# Designing a minibinder against ribonuclease P protein

The target is the protein component of ribonuclease P, the enzyme that trims precursor tRNAs, from Halorhodospira halochloris. The site spans several strands and their flanking helices and loops, and is rich in arginine.

Target sequence: MIARTPGKQGFPREARLLRRASYDQLLRNPEYVARVGGLRALVRENHRGHPRLGIMAPKRHLRRAVDRSRVKRLLRESFRTSVPADLGVDVVVGVTRDINSQSNKAVFRQLRQIWQRIQDRSCRSS

Starting binder, 86 residues: QEEEIAKNLIDRLEFLLEMILNNKGGDWEFEGDGESEEIPYDPEYLFNLAVDMFIKALKKLGKVSEKAREVLKKVKEAYEEAKKKQ

Structure prediction before any mutation:
């Protein structure tokens, strides 16, 4: 029996496996690792011709749902506006310390540092 | 290159540590699509990955730092705690 029925909410099993396999590659063999403040990024080149973002927003450091939503929004917005749309990288950003006291501006500044480091690494290899 | 491999080991182990510690909840998004889910990995898988990374680094470098050993110990402790909750 080929597994086909999604376990929940219409998320197909094949999509989860593909998503997991991509993430496995990033976890096993990141090509670049950046750390700025309470943010840590694992980065790997992809062959898709566009950037992809993964986010780990743990309850340990972002206890309330509003805290996690805020950080995820800042990450998505910063990624969308600051990472070139044709840069073929997979990035997962994890929050590894409590950053709730930091202003949106401070978090954006830290994210721009991460994106700049990723871009500098990619341009250097060209 | 030896220094960067060693630095990457510590950062990678710390990332896995957070994944195991956060196994009980938190938001996980891939591709930035706004869809959240629980972390899709068993703590055992994450621990085995951490051990594999540590062994590969030891084989390649012939040694590992005290910090890397400390973080791996924390990873093992986190895995053992997560296993008790199963």
């Amino acid at each position: 029996m080929i597994a086909r029925t999604p376990g929940k909410q219409g998320f197909p099993r094949e999509a989860r496996l593909l998503r997991r396999a991509s993430y496995d590659q990033l976890l096993r063999n990141p090509e670049y690792v950046a750390r700025v403040g309470g943010l840590r990024a694992l980065v790997r080149e992809n062959h898709r011709g566009h950037p992809r973002l993964g986010i780990m927003a743990p309850k340990r450091h972002l206890r309330r749902a509003v805290d996690r939503s805020r950080v995820k929004r800042l990450l998505r917005e910063s990624f969308r506006t600051s990472v070139p749309a044709d840069l073929g990288v997979d990035v997962v950003v994890g929050v590894t310390r409590d950053i709730n006291s930091q202003s949106n501006k401070a978090v954006f500044r830290q994210l721009r540092q991460i994106w700049q480091r990723i871009q500098d690494r990619s341009c250097r290899s060209s | 290159q030896e220094e960067e491999i060693a630095k990457n080991l510590i950062d990678r182990l710390e990332f896995l540590l957070e994944m195991i510690l956060n196994n009980k909840g938190g938001d996980w998004e891939f591709e930035g699509d706004g869809e959240s889910e629980e972390i899709p990995y068993d703590p055992e898988y994450l621990f085995n990955l951490a051990v594999d990374m540590f062994i590969k680094a030891l084989k390649k470098l012939g040694k590992v730092s005290e910090k890397a050993r400390e973080v791996l110990k924390k990873v093992k402790e986190a895995y053992e705690e997560a296993k008790k909750k199963q």

All structures and outcomes here come from a predictive model, and real binding may differ. Each round modifies the best design so far and is compared with it.

## Round 1: L49→A

Predicted affinity falls, so leucine stays. From the binder's second helix, L49 rests against the target's L27 and R28, whereas alanine reaches only R28. Losing the leucine-to-leucine contact probably explains the drop.

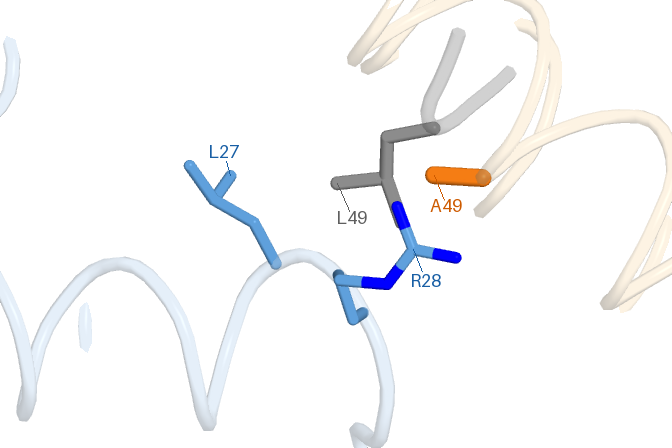
L49→A beside target L27 and R28, with the old side chain gray, the new one orange and target residues blue. In every panel, a dashed line is a polar contact in that particular model; some don't hold up in repeat predictions, and the text doesn't count them.

## Round 2: R12→K/F15→M/S36→E

This variant is a poorer predicted binder and is dropped. In the first helix, F15 lies against target L27, R40, L42, M56, V92 and G94, while methionine keeps only R40 and L42. K12 moves a hydrogen bond from the target's R28 backbone to that of P30, and E36 finds no lasting partner. The missing aromatic ring is the likeliest cause, though it isn't tested alone.

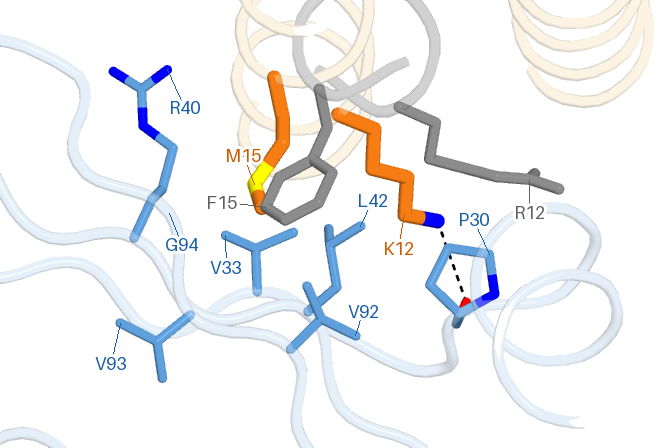
F15→M and R12→K near target P30, V33, R40, L42 and V92.

## Round 3: R12→H/N22→A/D33→G

Predicted affinity rises, and all three substitutions carry forward. H12 hydrogen-bonds to the backbone of target L27 instead of R28, keeps P30 and adds L42. A22 loosens the contact with target P58, and position 33 is marginal either way. A compact, mostly neutral histidine may suit this positive surface better than arginine, but credit belongs to the set.

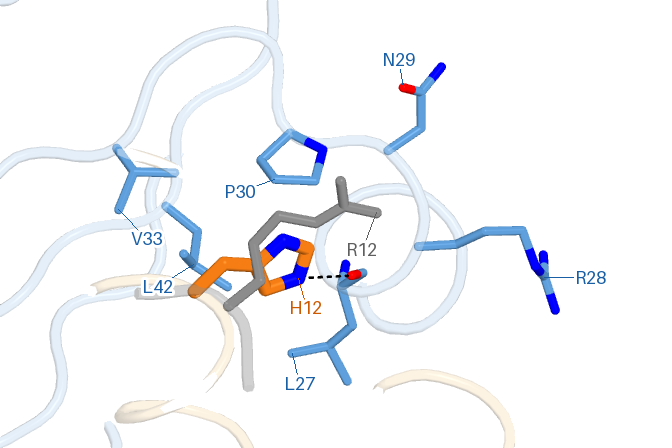
R12→H among target L27, R28, P30 and L42.

## Round 4: W28→V/I39→N

The pair ranks lower and is discarded. In the binder's first strand, V28 still touches target M56, as tryptophan does. Loop residue I39 leans on target Y23, but asparagine makes no stable contact, and the neighboring P40 loses its backbone hydrogen bond to target R20. Both substitutions remove hydrophobic surface, so either could be responsible.

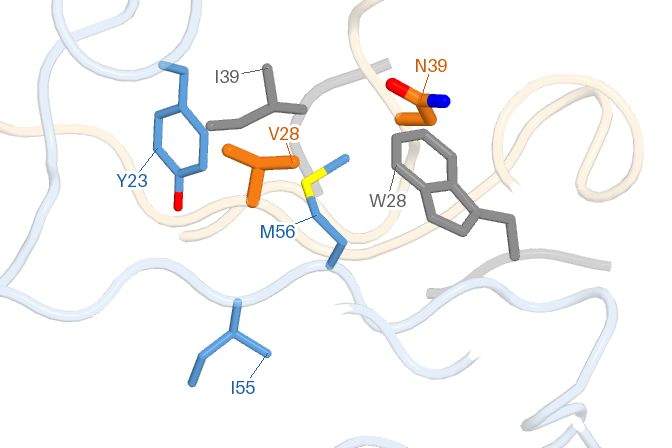
W28→V and I39→N near target Y23, I55 and M56.

## Round 5: W28→A

This substitution is predicted to weaken binding, so W28 remains. Alanine gives up target M56 and only grazes I55. The binder's I39 picks up M56, evidently without compensating. Together with the valine result, this suggests that position 28 needs bulk.

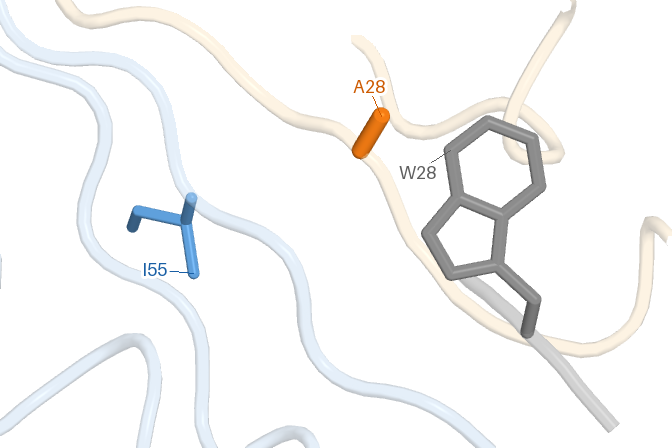
W28→A next to target I55.

## Round 6: E18→H/A22→V/D27→E

By the model, this variant is less likely to bind, and it is set aside. E18, in the first helix, forms a salt bridge with target R60 and a hydrogen bond with H61. Histidine loses both, retaining only T96. V22 gains contact with target P58 and H61, while position 27 stays peripheral in this pose. Removing the acid beside R60 is a plausible cost.

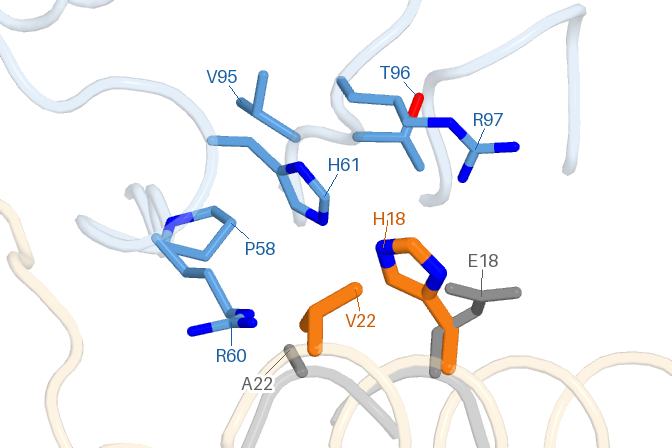
E18→H and A22→V near target P58, R60, H61 and T96.

## Round 7: F15→Y/E29→A/G32→H

The result is a poorer predicted binder, and nothing is kept. Y15 loses target L27 and V92, perhaps because its hydroxyl fits badly in a largely nonpolar patch. A29 pairs its backbone with target I55 but cannot make glutamate's salt bridge to K72. H32 adds a contact with target F11. Their separate effects are unknown.

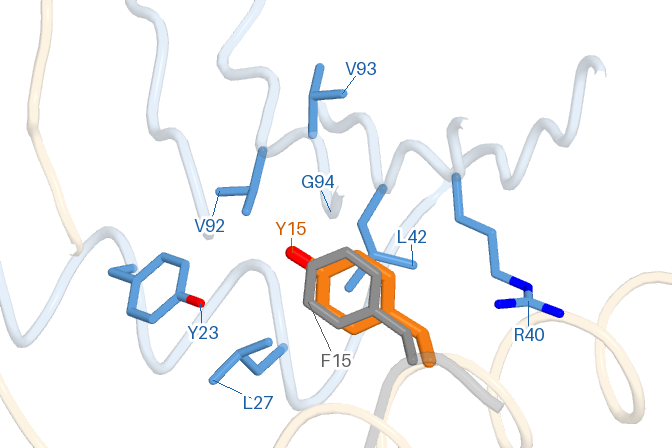
F15→Y among target L27, R40, L42, V92 and G94.

## Round 8: F30→Q/G34→V/L49→D

Predicted affinity falls sharply, and the variant is dropped. Q30 still meets target Y23, V34 reaches R52, and D49 trades L27 for a salt bridge with R28. The binder shifts, and its P40 and Y41 lose their hydrogen bonds to target R20. As in round 1, losing L49 may matter, and an added charge pair does not rescue this combination.

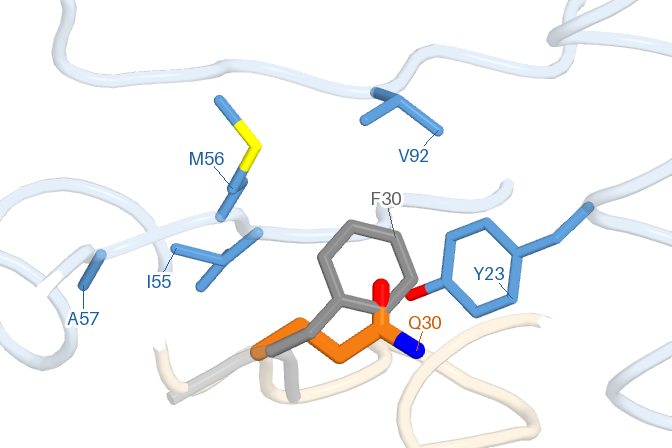
F30→Q near target Y23, I55 and M56.

## Round 9: G32→V/G34→Y

This design ranks lower, so both glycines stay. Loop residue V32 has no steady partner, while Y34 in the second strand touches target R16. Farther away, the binder's E14, F15 and L21 lose packing against target R40, V92 and R60, respectively. Glycine may allow a backbone shape that larger residues disturb.

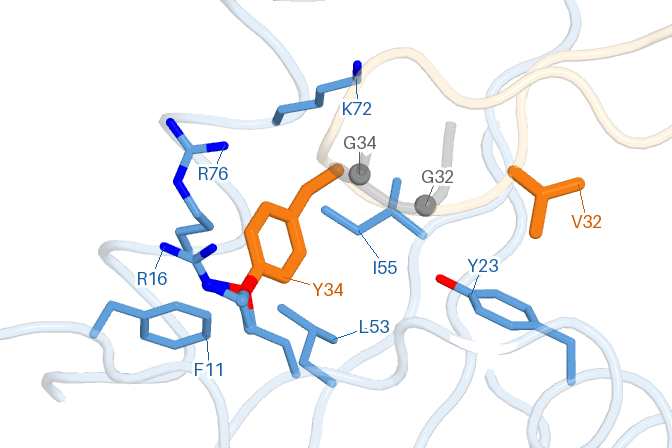
G34→Y and G32→V near target F11, R16 and Y23.

## Round 10: D11→E/M19→K/Y45→F

The model makes this variant much less likely to bind, and it is discarded. In the first helix, E11 preserves the salt bridges to target R35 and R40. K19 still touches target L27 and M56, but puts a charge against these hydrophobic residues. F45, in the second helix, lacks the hydroxyl that hydrogen-bonds to target D24 and R28. Either of those last two substitutions could be costly.

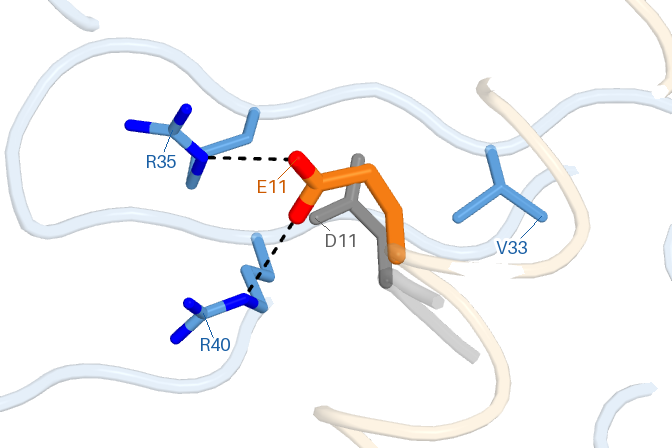
D11→E facing target V33, R35 and R40.

## Round 11: G25→S

This substitution is predicted to strengthen binding and joins the best design so far. G25, in the loop before the first strand, has no stable contact, whereas S25 forms a backbone-to-backbone hydrogen bond with target K59. The pose shifts: the binder's D27 gains a salt bridge to target K72, although E31 loses one to R76. Since the new hydrogen bond uses the backbone, serine probably helps by shaping the loop.

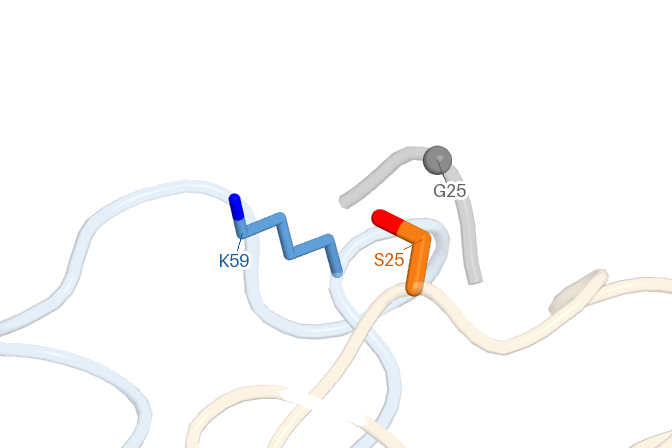
G25→S beside target K59.

## Round 12: E29→D/P40→K/Y45→F

Predicted affinity falls, and the substitutions are not retained. E29 pairs with the backbone of target I55 and forms a salt bridge with R76. The shorter aspartate turns to target R68 and K72 instead. The binder moves, losing the backbone bonds from S25 to target K59 and from D27 to A57, though D27 now pairs with K59. K40 gains a backbone bond to target R20, and F45 remains marginal. Disrupted strand pairing seems the likeliest cost.

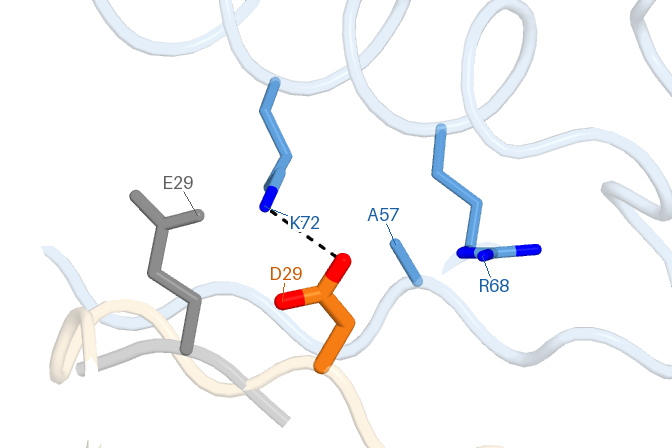
E29→D near target A57, R68 and K72.

## Round 13: P40→A

Alanine gives a poorer predicted binder, so proline stays. Both only brush target R20, so direct contacts don't explain the result. Proline may stiffen this loop, which would fit the adjacent I39 losing target M56 without it.

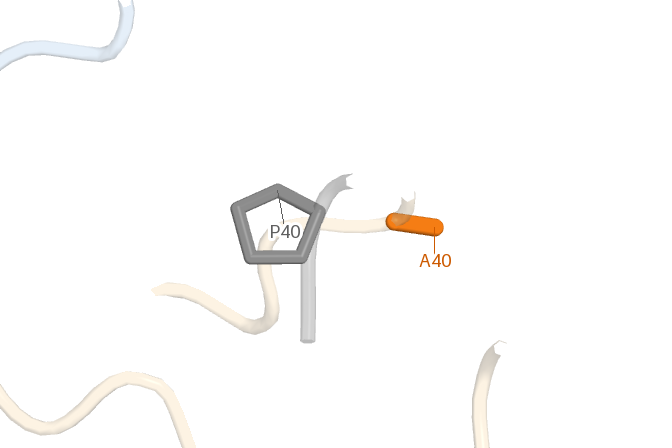
P40→A, with no target residue close enough to be drawn.

## Round 14: E29→F/Y45→S

This pair ranks far lower and is dropped. F29 lies against target R68 and K72 without the R76 salt bridge, and its backbone partner changes from I55 to A57. S45 loses tyrosine's light contact with target D24 and R28. As the pose shifts, the binder's F15 also leaves target M56. Glutamate may help keep the strand aligned, although Y45→S could contribute to the loss.

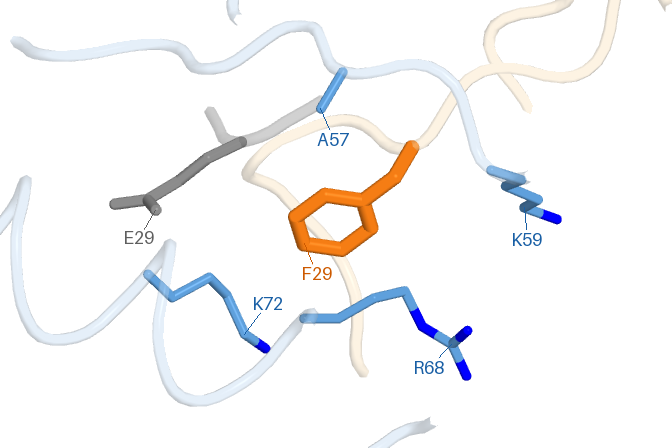
F29, from E29→F, near target A57, K59, R68 and K72.

## Round 15: N8→S/F30→V

This variant is a better predicted binder, and both substitutions carry forward. In the first helix, S8 gives up asparagine's hydrogen bonds to the backbone of target E31 and V33. V30 keeps the contact with target Y23, and the binder's E29 gains packing on target K72. The contacts don't clearly explain the gain, though valine's preference for strands might help.

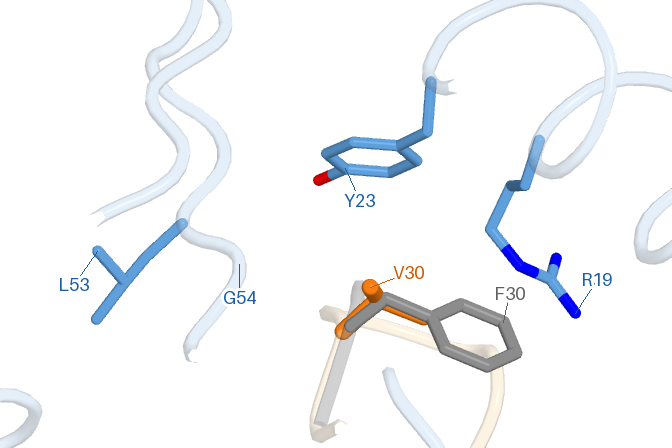
F30→V near target R19, Y23, L53 and G54.

## Round 16: E14→R/L21→I/E29→D

Predicted affinity drops steeply, and the variant is discarded. The model cannot place it reliably, so its contacts are unknown. Beforehand, E14 and L21 in the first helix touch target R40 and R60, respectively, and E29 holds I55 and R76. Arginine at 14 could repel target R40, and E29→D also appears in the lower-ranked round 12.

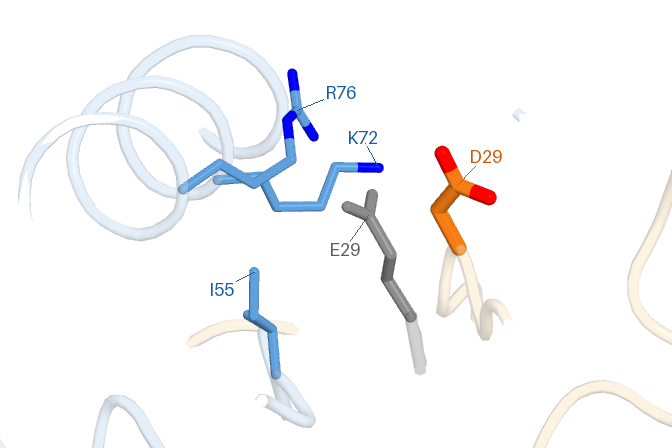
E29→D near target I55, K72 and R76, with the variant laid onto the earlier design's pose.

## Round 17: D11→N/G32→I/Y45→F

These substitutions are predicted to weaken binding and are not kept. Neutral N11 hydrogen-bonds to the backbone of target V33 but loses the salt bridges to R35 and R40. I32 adds contact with target L18, R19 and Y23, and F45 rests on R28. Meanwhile, the binder's F15 loses target V92 and V93, and S25 loses K59. The new packing apparently cannot cover these losses.

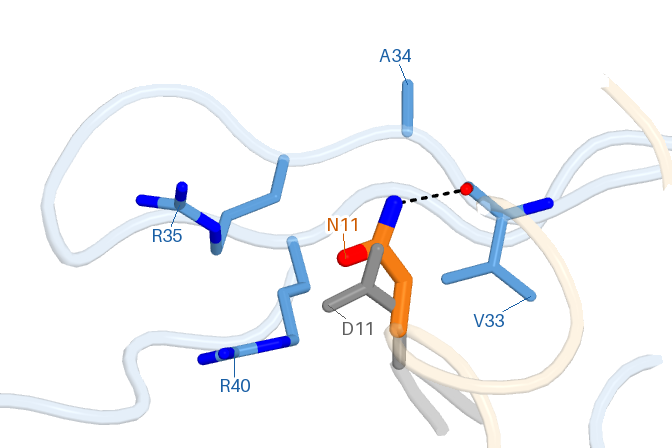
D11→N beside target V33, R35 and R40.

## Round 18: D27→G/G32→I/E38→D

The variant ranks lower, leaving the best design so far unchanged. D27 pairs with the backbone of target A57 and forms salt bridges with R68 and K72. Glycine loses all of these and pairs with K59 instead. Loop residue D38 gains a salt bridge to target K59, and I32 again contacts the region around R19. The pose shifts and the binder's F15 again loses target V92 and V93, so the cost may extend beyond the missing acid.

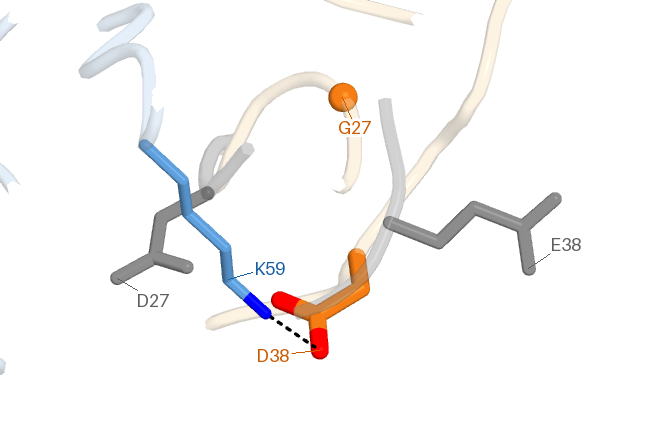
D27→G and E38→D near target K59.

## The final design

The best design overall comes from round 15 and carries N8→S/R12→H/N22→A/G25→S/F30→V/D33→G. It ranks far higher than the start, with a confidently predicted interface.

Final sequence: QEEEIAKSLIDHLEFLLEMILANKSGDWEVEGGGESEEIPYDPEYLFNLAVDMFIKALKKLGKVSEKAREVLKKVKEAYEEAKKKQ

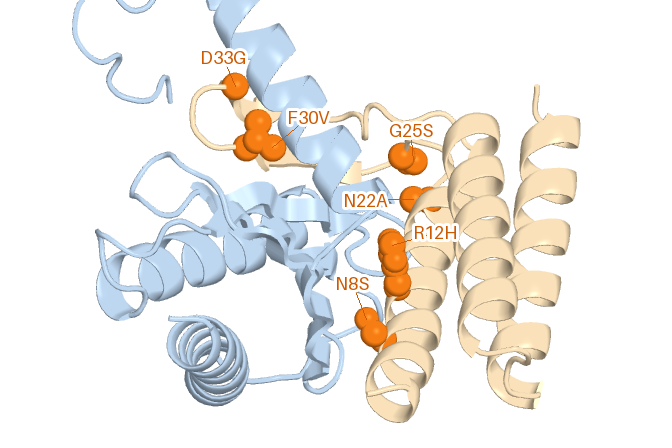
The final complex, with the target pale blue, the binder pale orange and side chains that differ from the start as orange spheres.

## What this target wants

The predictions favor a hydrophobic center ringed by acids. The binder's F15, M19 and W28 cover the target patch around L27, L42, M56 and V92, and L49 adds contact with L27 and R28. Around them, D11 pairs with target R35 and R40, E18 with R60, D27 with R68 and K72, and E29 with R76.

The model also favors backbone pairing, from the binder's S25, D27, E29 and E31 to target K59, A57, I55 and L53, respectively. Serine at 25 and proline at 40 seem to support the loops, and the binder's Y41 hydrogen-bonds to target R20 and D24. Single substitutions directly support S25, W28, P40 and L49, while H12, V30 and the other preferences rest on combinations.

On these predictions, avoid shrinking the hydrophobic anchors, removing the paired acids, or placing positive charges at 14 or 19. Every variant that replaces E29, G32 or Y45 also ranks lower, although none of those positions is tested alone.